The target is female-specific histamine-binding protein 1 from Rhipicephalus appendiculatus.

Target sequence: DKPVWADEAANGEHQDAWKHLQKLVEENYDLIKATYKNDPVWGNDFTCVGTAAQNLNEDEKNVEAWFMFMNNADTVYQHTFEKATPDKMYGYNKENAITYQTEDGQVLTDVLAFSDDNCYVIYALGPDGSGAGYELWATDYTDVPASCLEKFNEYAAGLPVRDVYTSDCLPE

Starting binder: MSNIDVSKVEINEKGEVVIPLSSVKKKRDLMRYLRENPGDPGAEIALEENEDGKMDVVLIPPEAQQ

All structures and outcomes here come from computational prediction, and none was measured in an experiment.

## Mutant 1

Changing binder arginine 35 to threonine increases predicted affinity. From the binder's helix, arginine lay against target Ala52, Gln54, Trp66 and Phe81, hydrogen bonding to Gln54. Threonine keeps Trp66 and has a backbone hydrogen bond with Gln54, while binder Arg32 gains bonds to the target backbone. A shorter side chain may let the helix seat better. This mutant becomes the parent.

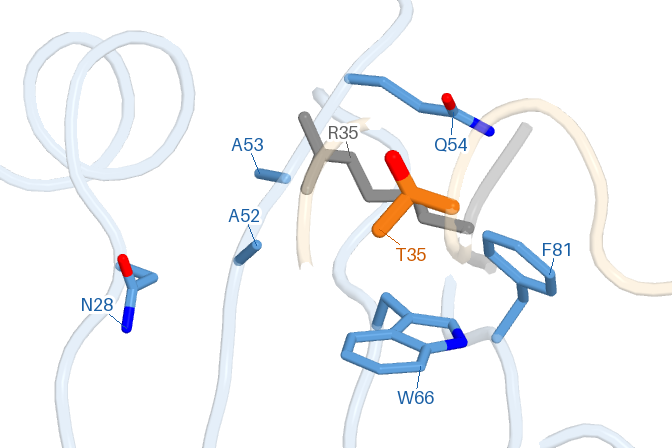
Arginine 35 to threonine, with the old side chain gray, the new one orange, and target residues including Gln54 and Trp66 blue. Each close-up shows one of several predicted models, with close polar atoms joined by dashes; the description keeps to bonds found in a majority of the models.

## Mutant 2

With binder proline 41 changed to lysine, predicted binding is slightly stronger. The loop proline had no lasting contact, whereas lysine meets target Phe81 and makes a backbone hydrogen bond with His79. A freer backbone may help, though the whole binder also shifts. The replacement is carried forward.

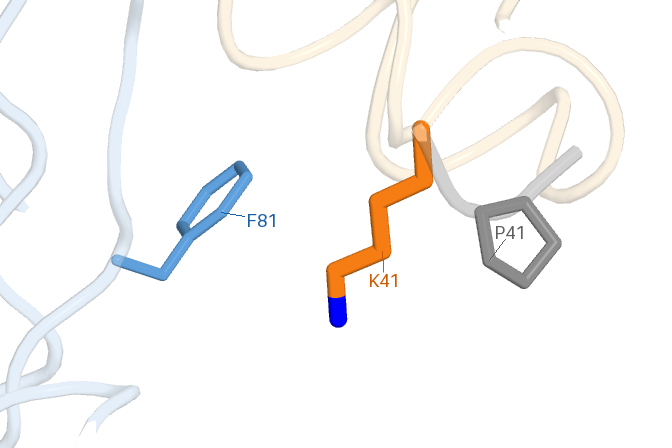
Proline 41 to lysine near target Phe81, with the old binder superimposed on the new pose.

## Mutant 3

Binder threonine 35 to serine leaves predicted affinity about the same. Both hydrogen bond to target Gln54, and serine also touches Phe81, so threonine's methyl group seems dispensable. The parent keeps threonine.

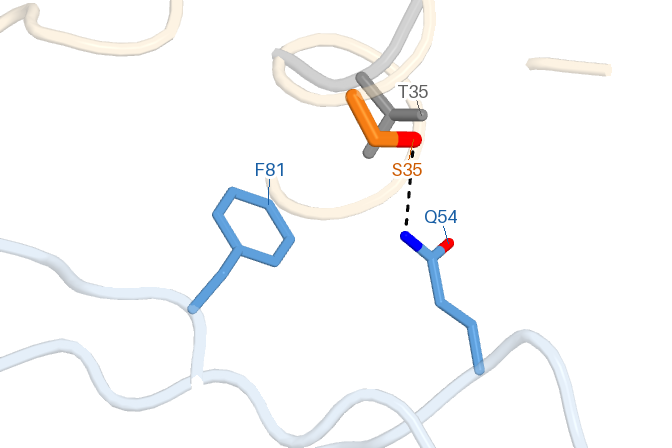
Threonine 35 to serine beside target Gln54 and Phe81.

## Mutant 4

Two binder replacements, leucine 34 to isoleucine and glutamate 44 to leucine, together make little difference to predicted binding. In the helix, residue 34 trades target Trp66 for Phe81 and retains His79. On the binder's third strand, residue 44 loses its hydrogen bond to target Gln78 but still rests against it and Val76. Neither is kept.

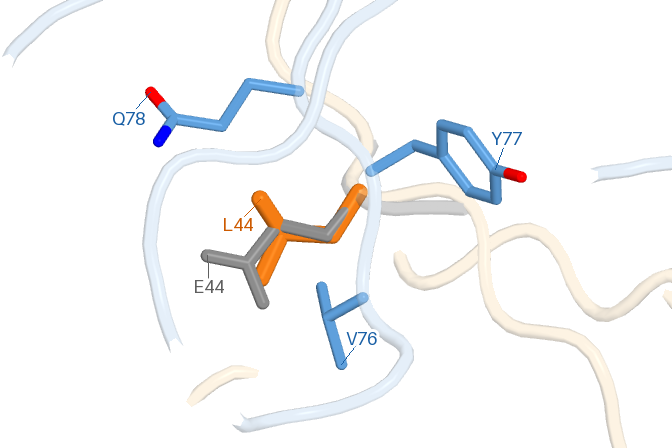
Glutamate 44 to leucine with target Val76, Tyr77 and Gln78.

## Mutant 5

Binder methionine 31 to alanine is predicted to destabilize the complex. Methionine extends from the helix across target Ala52, Ala53, Gln54, Trp66 and Phe81. Alanine reaches only Trp66, probably leaving this largely nonpolar patch underfilled. Methionine stays.

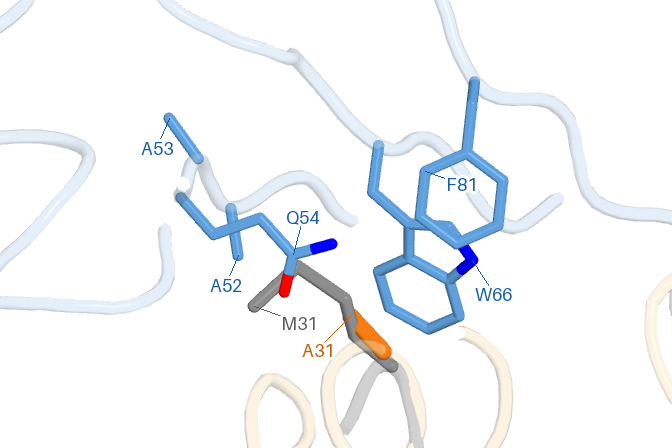
Methionine 31 to alanine with target Ala52, Gln54, Trp66 and Phe81.

## Mutant 6

Pairing leucine 34 to isoleucine with valine 57 to isoleucine gives a binder of similar predicted affinity. Residue 34 keeps target His79 but loses Trp66, while residue 57, on the fourth strand, makes fuller contact with target Leu170. The parent is unchanged.

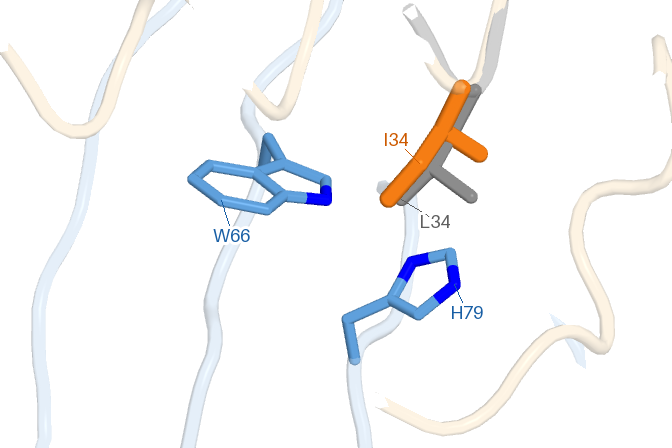
Leucine 34 to isoleucine near target Trp66 and His79.

## Mutant 7

On its own, binder leucine 34 to isoleucine is predicted to be neutral. Contact moves from target Trp66 to Phe81, with His79 retained, suggesting that either aliphatic shape suits these aromatic rings. Leucine remains.

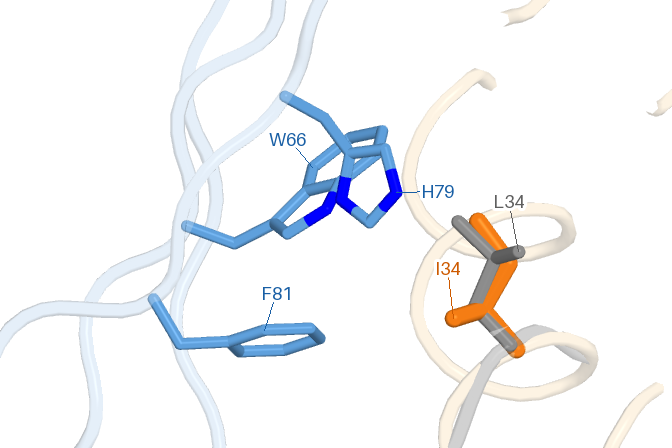
Leucine 34 to isoleucine with target Trp66, His79 and Phe81.

## Mutant 8

When binder methionine 31 goes to leucine and alanine 46 to tyrosine, predicted affinity is far lower. The binder shifts, and leucine keeps only Trp66 of methionine's target partners, adding Asn28 and Met68. On the third strand, tyrosine leans on target Val76, which alanine only grazed. Branched leucine may fit poorly where flexible methionine lay, but the two effects cannot be separated. Both replacements are dropped.

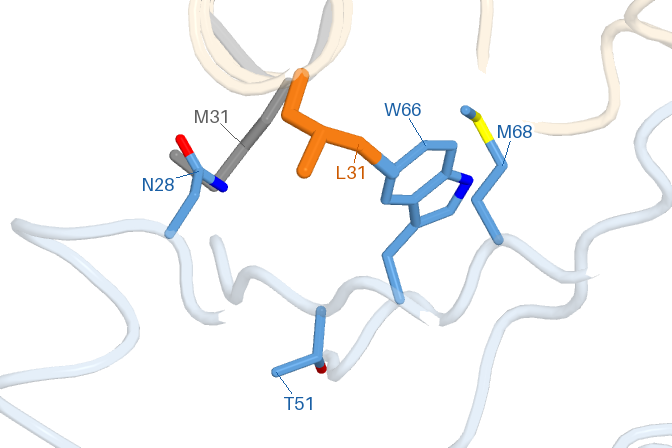
Methionine 31 to leucine near target Asn28, Trp66 and Met68, with the old binder overlaid on the new pose.

## Mutant 9

Predicted binding holds steady with binder isoleucine 45 changed to phenylalanine. This strand residue keeps its main-chain hydrogen bond to target Tyr77 and its contact with His79. The ring adds packing against target Met68 and Tyr77 without evident benefit, so the backbone pairing may matter more. The parent stands.

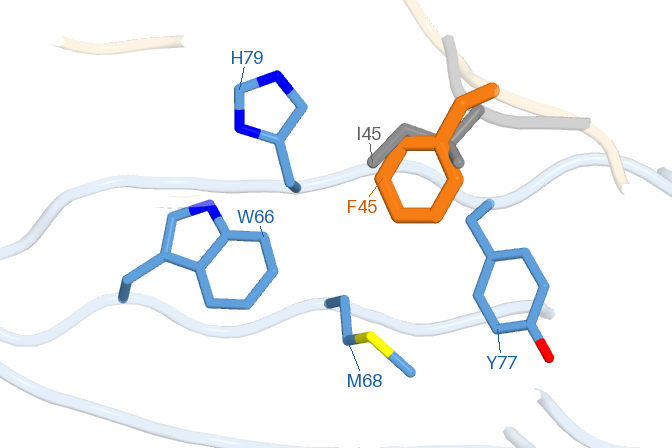
Isoleucine 45 to phenylalanine with target Met68, Tyr77 and His79.

## Mutant 10

A binder combining methionine 31 to arginine and glutamine 65 to glutamate is much less likely to bind, by the model. It cannot be placed reliably on the target, so its contacts are unknown. Binder Gln65 lay in a loop without persistent target contact, making a charge at methionine's nonpolar site the likelier cause, though unproven. Neither is retained.

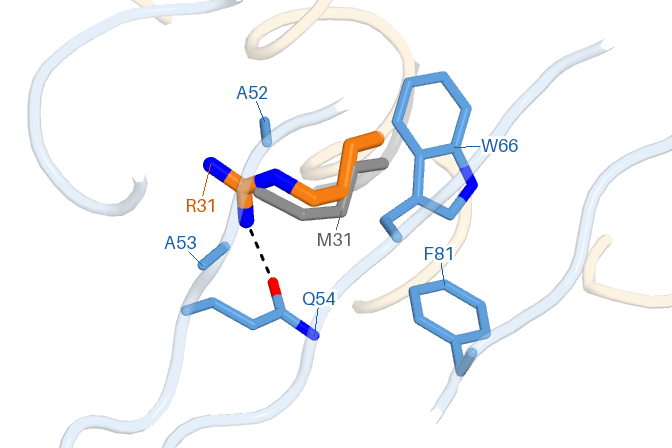
Methionine 31 to arginine with target Ala52, Gln54, Trp66 and Phe81.

## Mutant 11

Binder methionine 31 to proline sharply decreases predicted affinity. Proline still touches target Trp66 and Phe81 but gives up Ala52 through Gln54. Lacking an amide hydrogen, it may also distort the helix, which would explain why it fares worse than alanine. The parent keeps methionine.

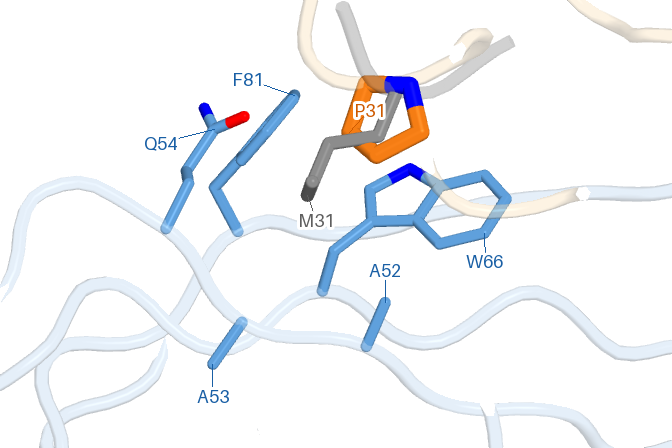
Methionine 31 to proline with target Ala52, Gln54, Trp66 and Phe81.

## Mutant 12

Changing binder leucine 30 to tyrosine makes predicted binding much weaker. Either side chain contacts target Trp66, but the helix neighbours are disturbed: binder Lys27 loses packing against target Tyr165 and Leu170, and binder Leu34 leaves Trp66. The larger, more polar ring perhaps crowds the helix, despite new hydrogen bonds nearby. Leucine stays.

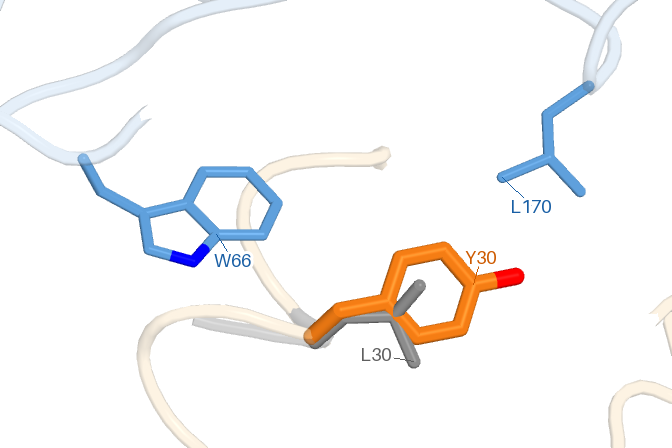
Leucine 30 to tyrosine near target Trp66 and Leu170.

## Mutant 13

Taken alone, binder glutamate 44 to leucine has no appreciable effect on predicted affinity. Leucine covers target Val76 and Gln78 as glutamate did, without the hydrogen bond to Gln78. That bond may be worth little, or be offset by new packing from binder Ala46 and Leu47. Glutamate is retained.

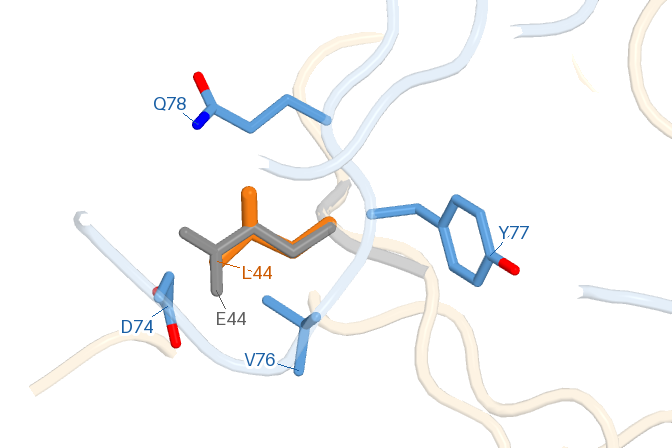
Glutamate 44 to leucine with target Asp74, Val76 and Gln78.

## Mutant 14

Binder lysine 26 to serine is predicted neither to stabilize nor to destabilize the complex. In the loop before the helix, lysine merely brushes target Glu27 and Asn28, and serine only Asn28, so there seems little to lose. The parent stands.

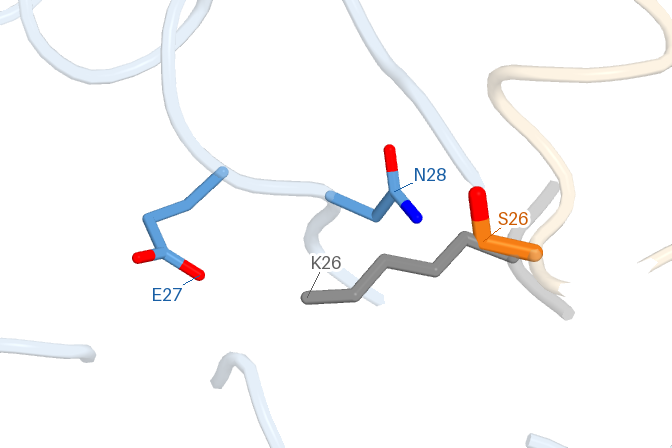
Lysine 26 to serine beside target Glu27 and Asn28.

## Mutant 15

Together, binder arginine 28 to threonine and isoleucine 45 to methionine greatly lower predicted affinity. From the helix, arginine hydrogen bonded to the backbone of target Val25 and Ala53, whereas threonine just rests on Ala52. Methionine preserves the strand pairing with target Tyr77 and adds packing. The lost arginine bonds are the more plausible cause, although neither replacement is tested alone. Both are discarded.

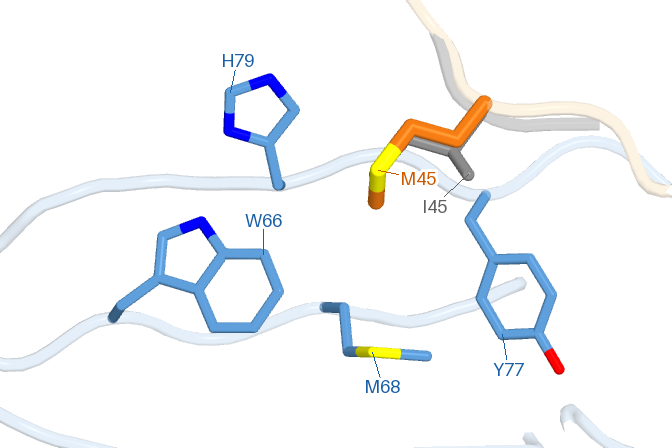
Isoleucine 45 to methionine with target Trp66, Tyr77 and His79.

## Mutant 16

With binder arginine 32 changed to aspartate and aspartate 40 to leucine, predicted affinity is higher. Neither position had a stable target contact in the parent. Now Asp32, in the helix, only skims target Gln54, and binder Leu40, in a loop, still has none. Binder Arg28 gains a bond to the backbone of target Glu27, while binder Ile45 loses target His79. These contacts do not clearly explain the gain, and both replacements are carried forward.

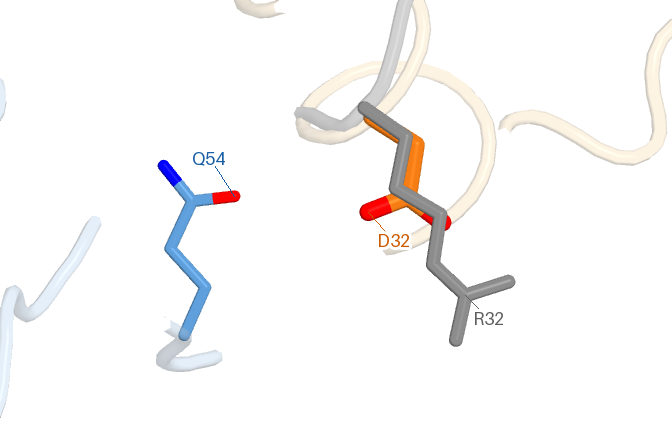
Arginine 32 to aspartate near target Gln54.

## Mutant 17

Binder valine 57 to isoleucine leaves predicted binding level with the new parent. The extra carbon firms up a marginal contact with target Leu170, but binder Lys27 loses its own contact there, possibly cancelling any benefit. Valine stays.

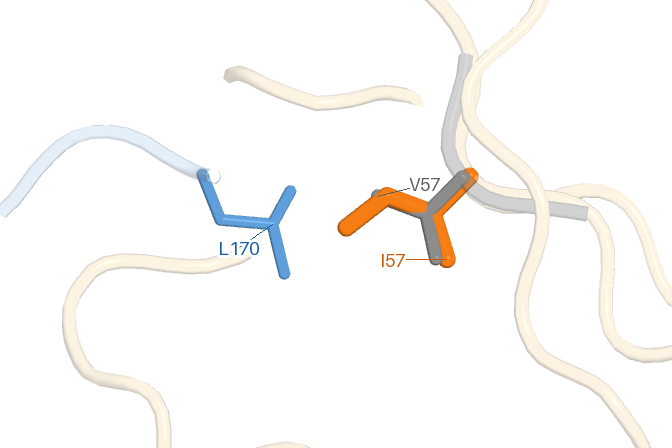
Valine 57 to isoleucine beside target Leu170.

## What the predictions favor

Mutant 16 ranks best, with far higher predicted affinity than the start and a confidently modelled interface. It carries arginine 32 to aspartate, arginine 35 to threonine, aspartate 40 to leucine and proline 41 to lysine.

Its sequence: MSNIDVSKVEINEKGEVVIPLSSVKKKRDLMDYLTENPGLKGAEIALEENEDGKMDVVLIPPEAQQ

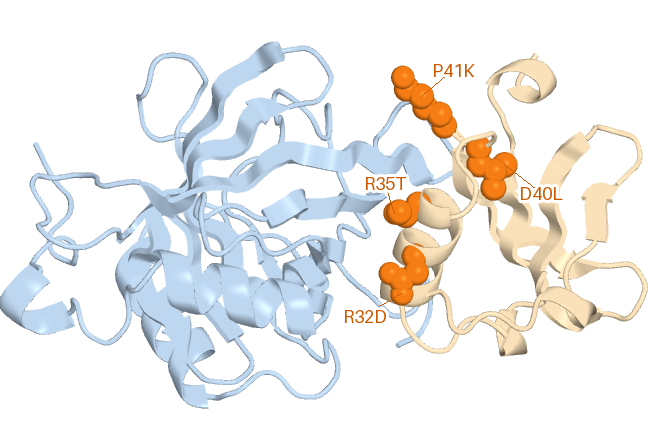
The whole final complex, with the target pale blue, the binder pale orange, and side chains that differ from the start as orange spheres.

The predictions favor a helix presenting nonpolar side chains to target Trp66 and its neighbours: methionine at binder position 31, leucine at 30, and leucine or isoleucine at 34. Polar contacts flank them. Binder Lys27 forms salt bridges with target Asp30 and Glu172, though it is never varied, binder Arg28 reaches the target backbone, and a small hydroxyl side chain at 35 suits target Gln54.

Alongside, a binder strand pairs with target Tyr77 through residue 45, which accepts isoleucine or phenylalanine. Binder positions 26, 44 and 57 tolerate the alternatives tried. Lysine is slightly preferred to proline at 41, although its contacts do not persist in the final complex.

The predictions argue against alanine or proline at binder position 31, tyrosine at 30 and arginine at 35. Leucine or arginine at 31 and threonine at 28 also look unfavorable, though that evidence comes only from double mutants.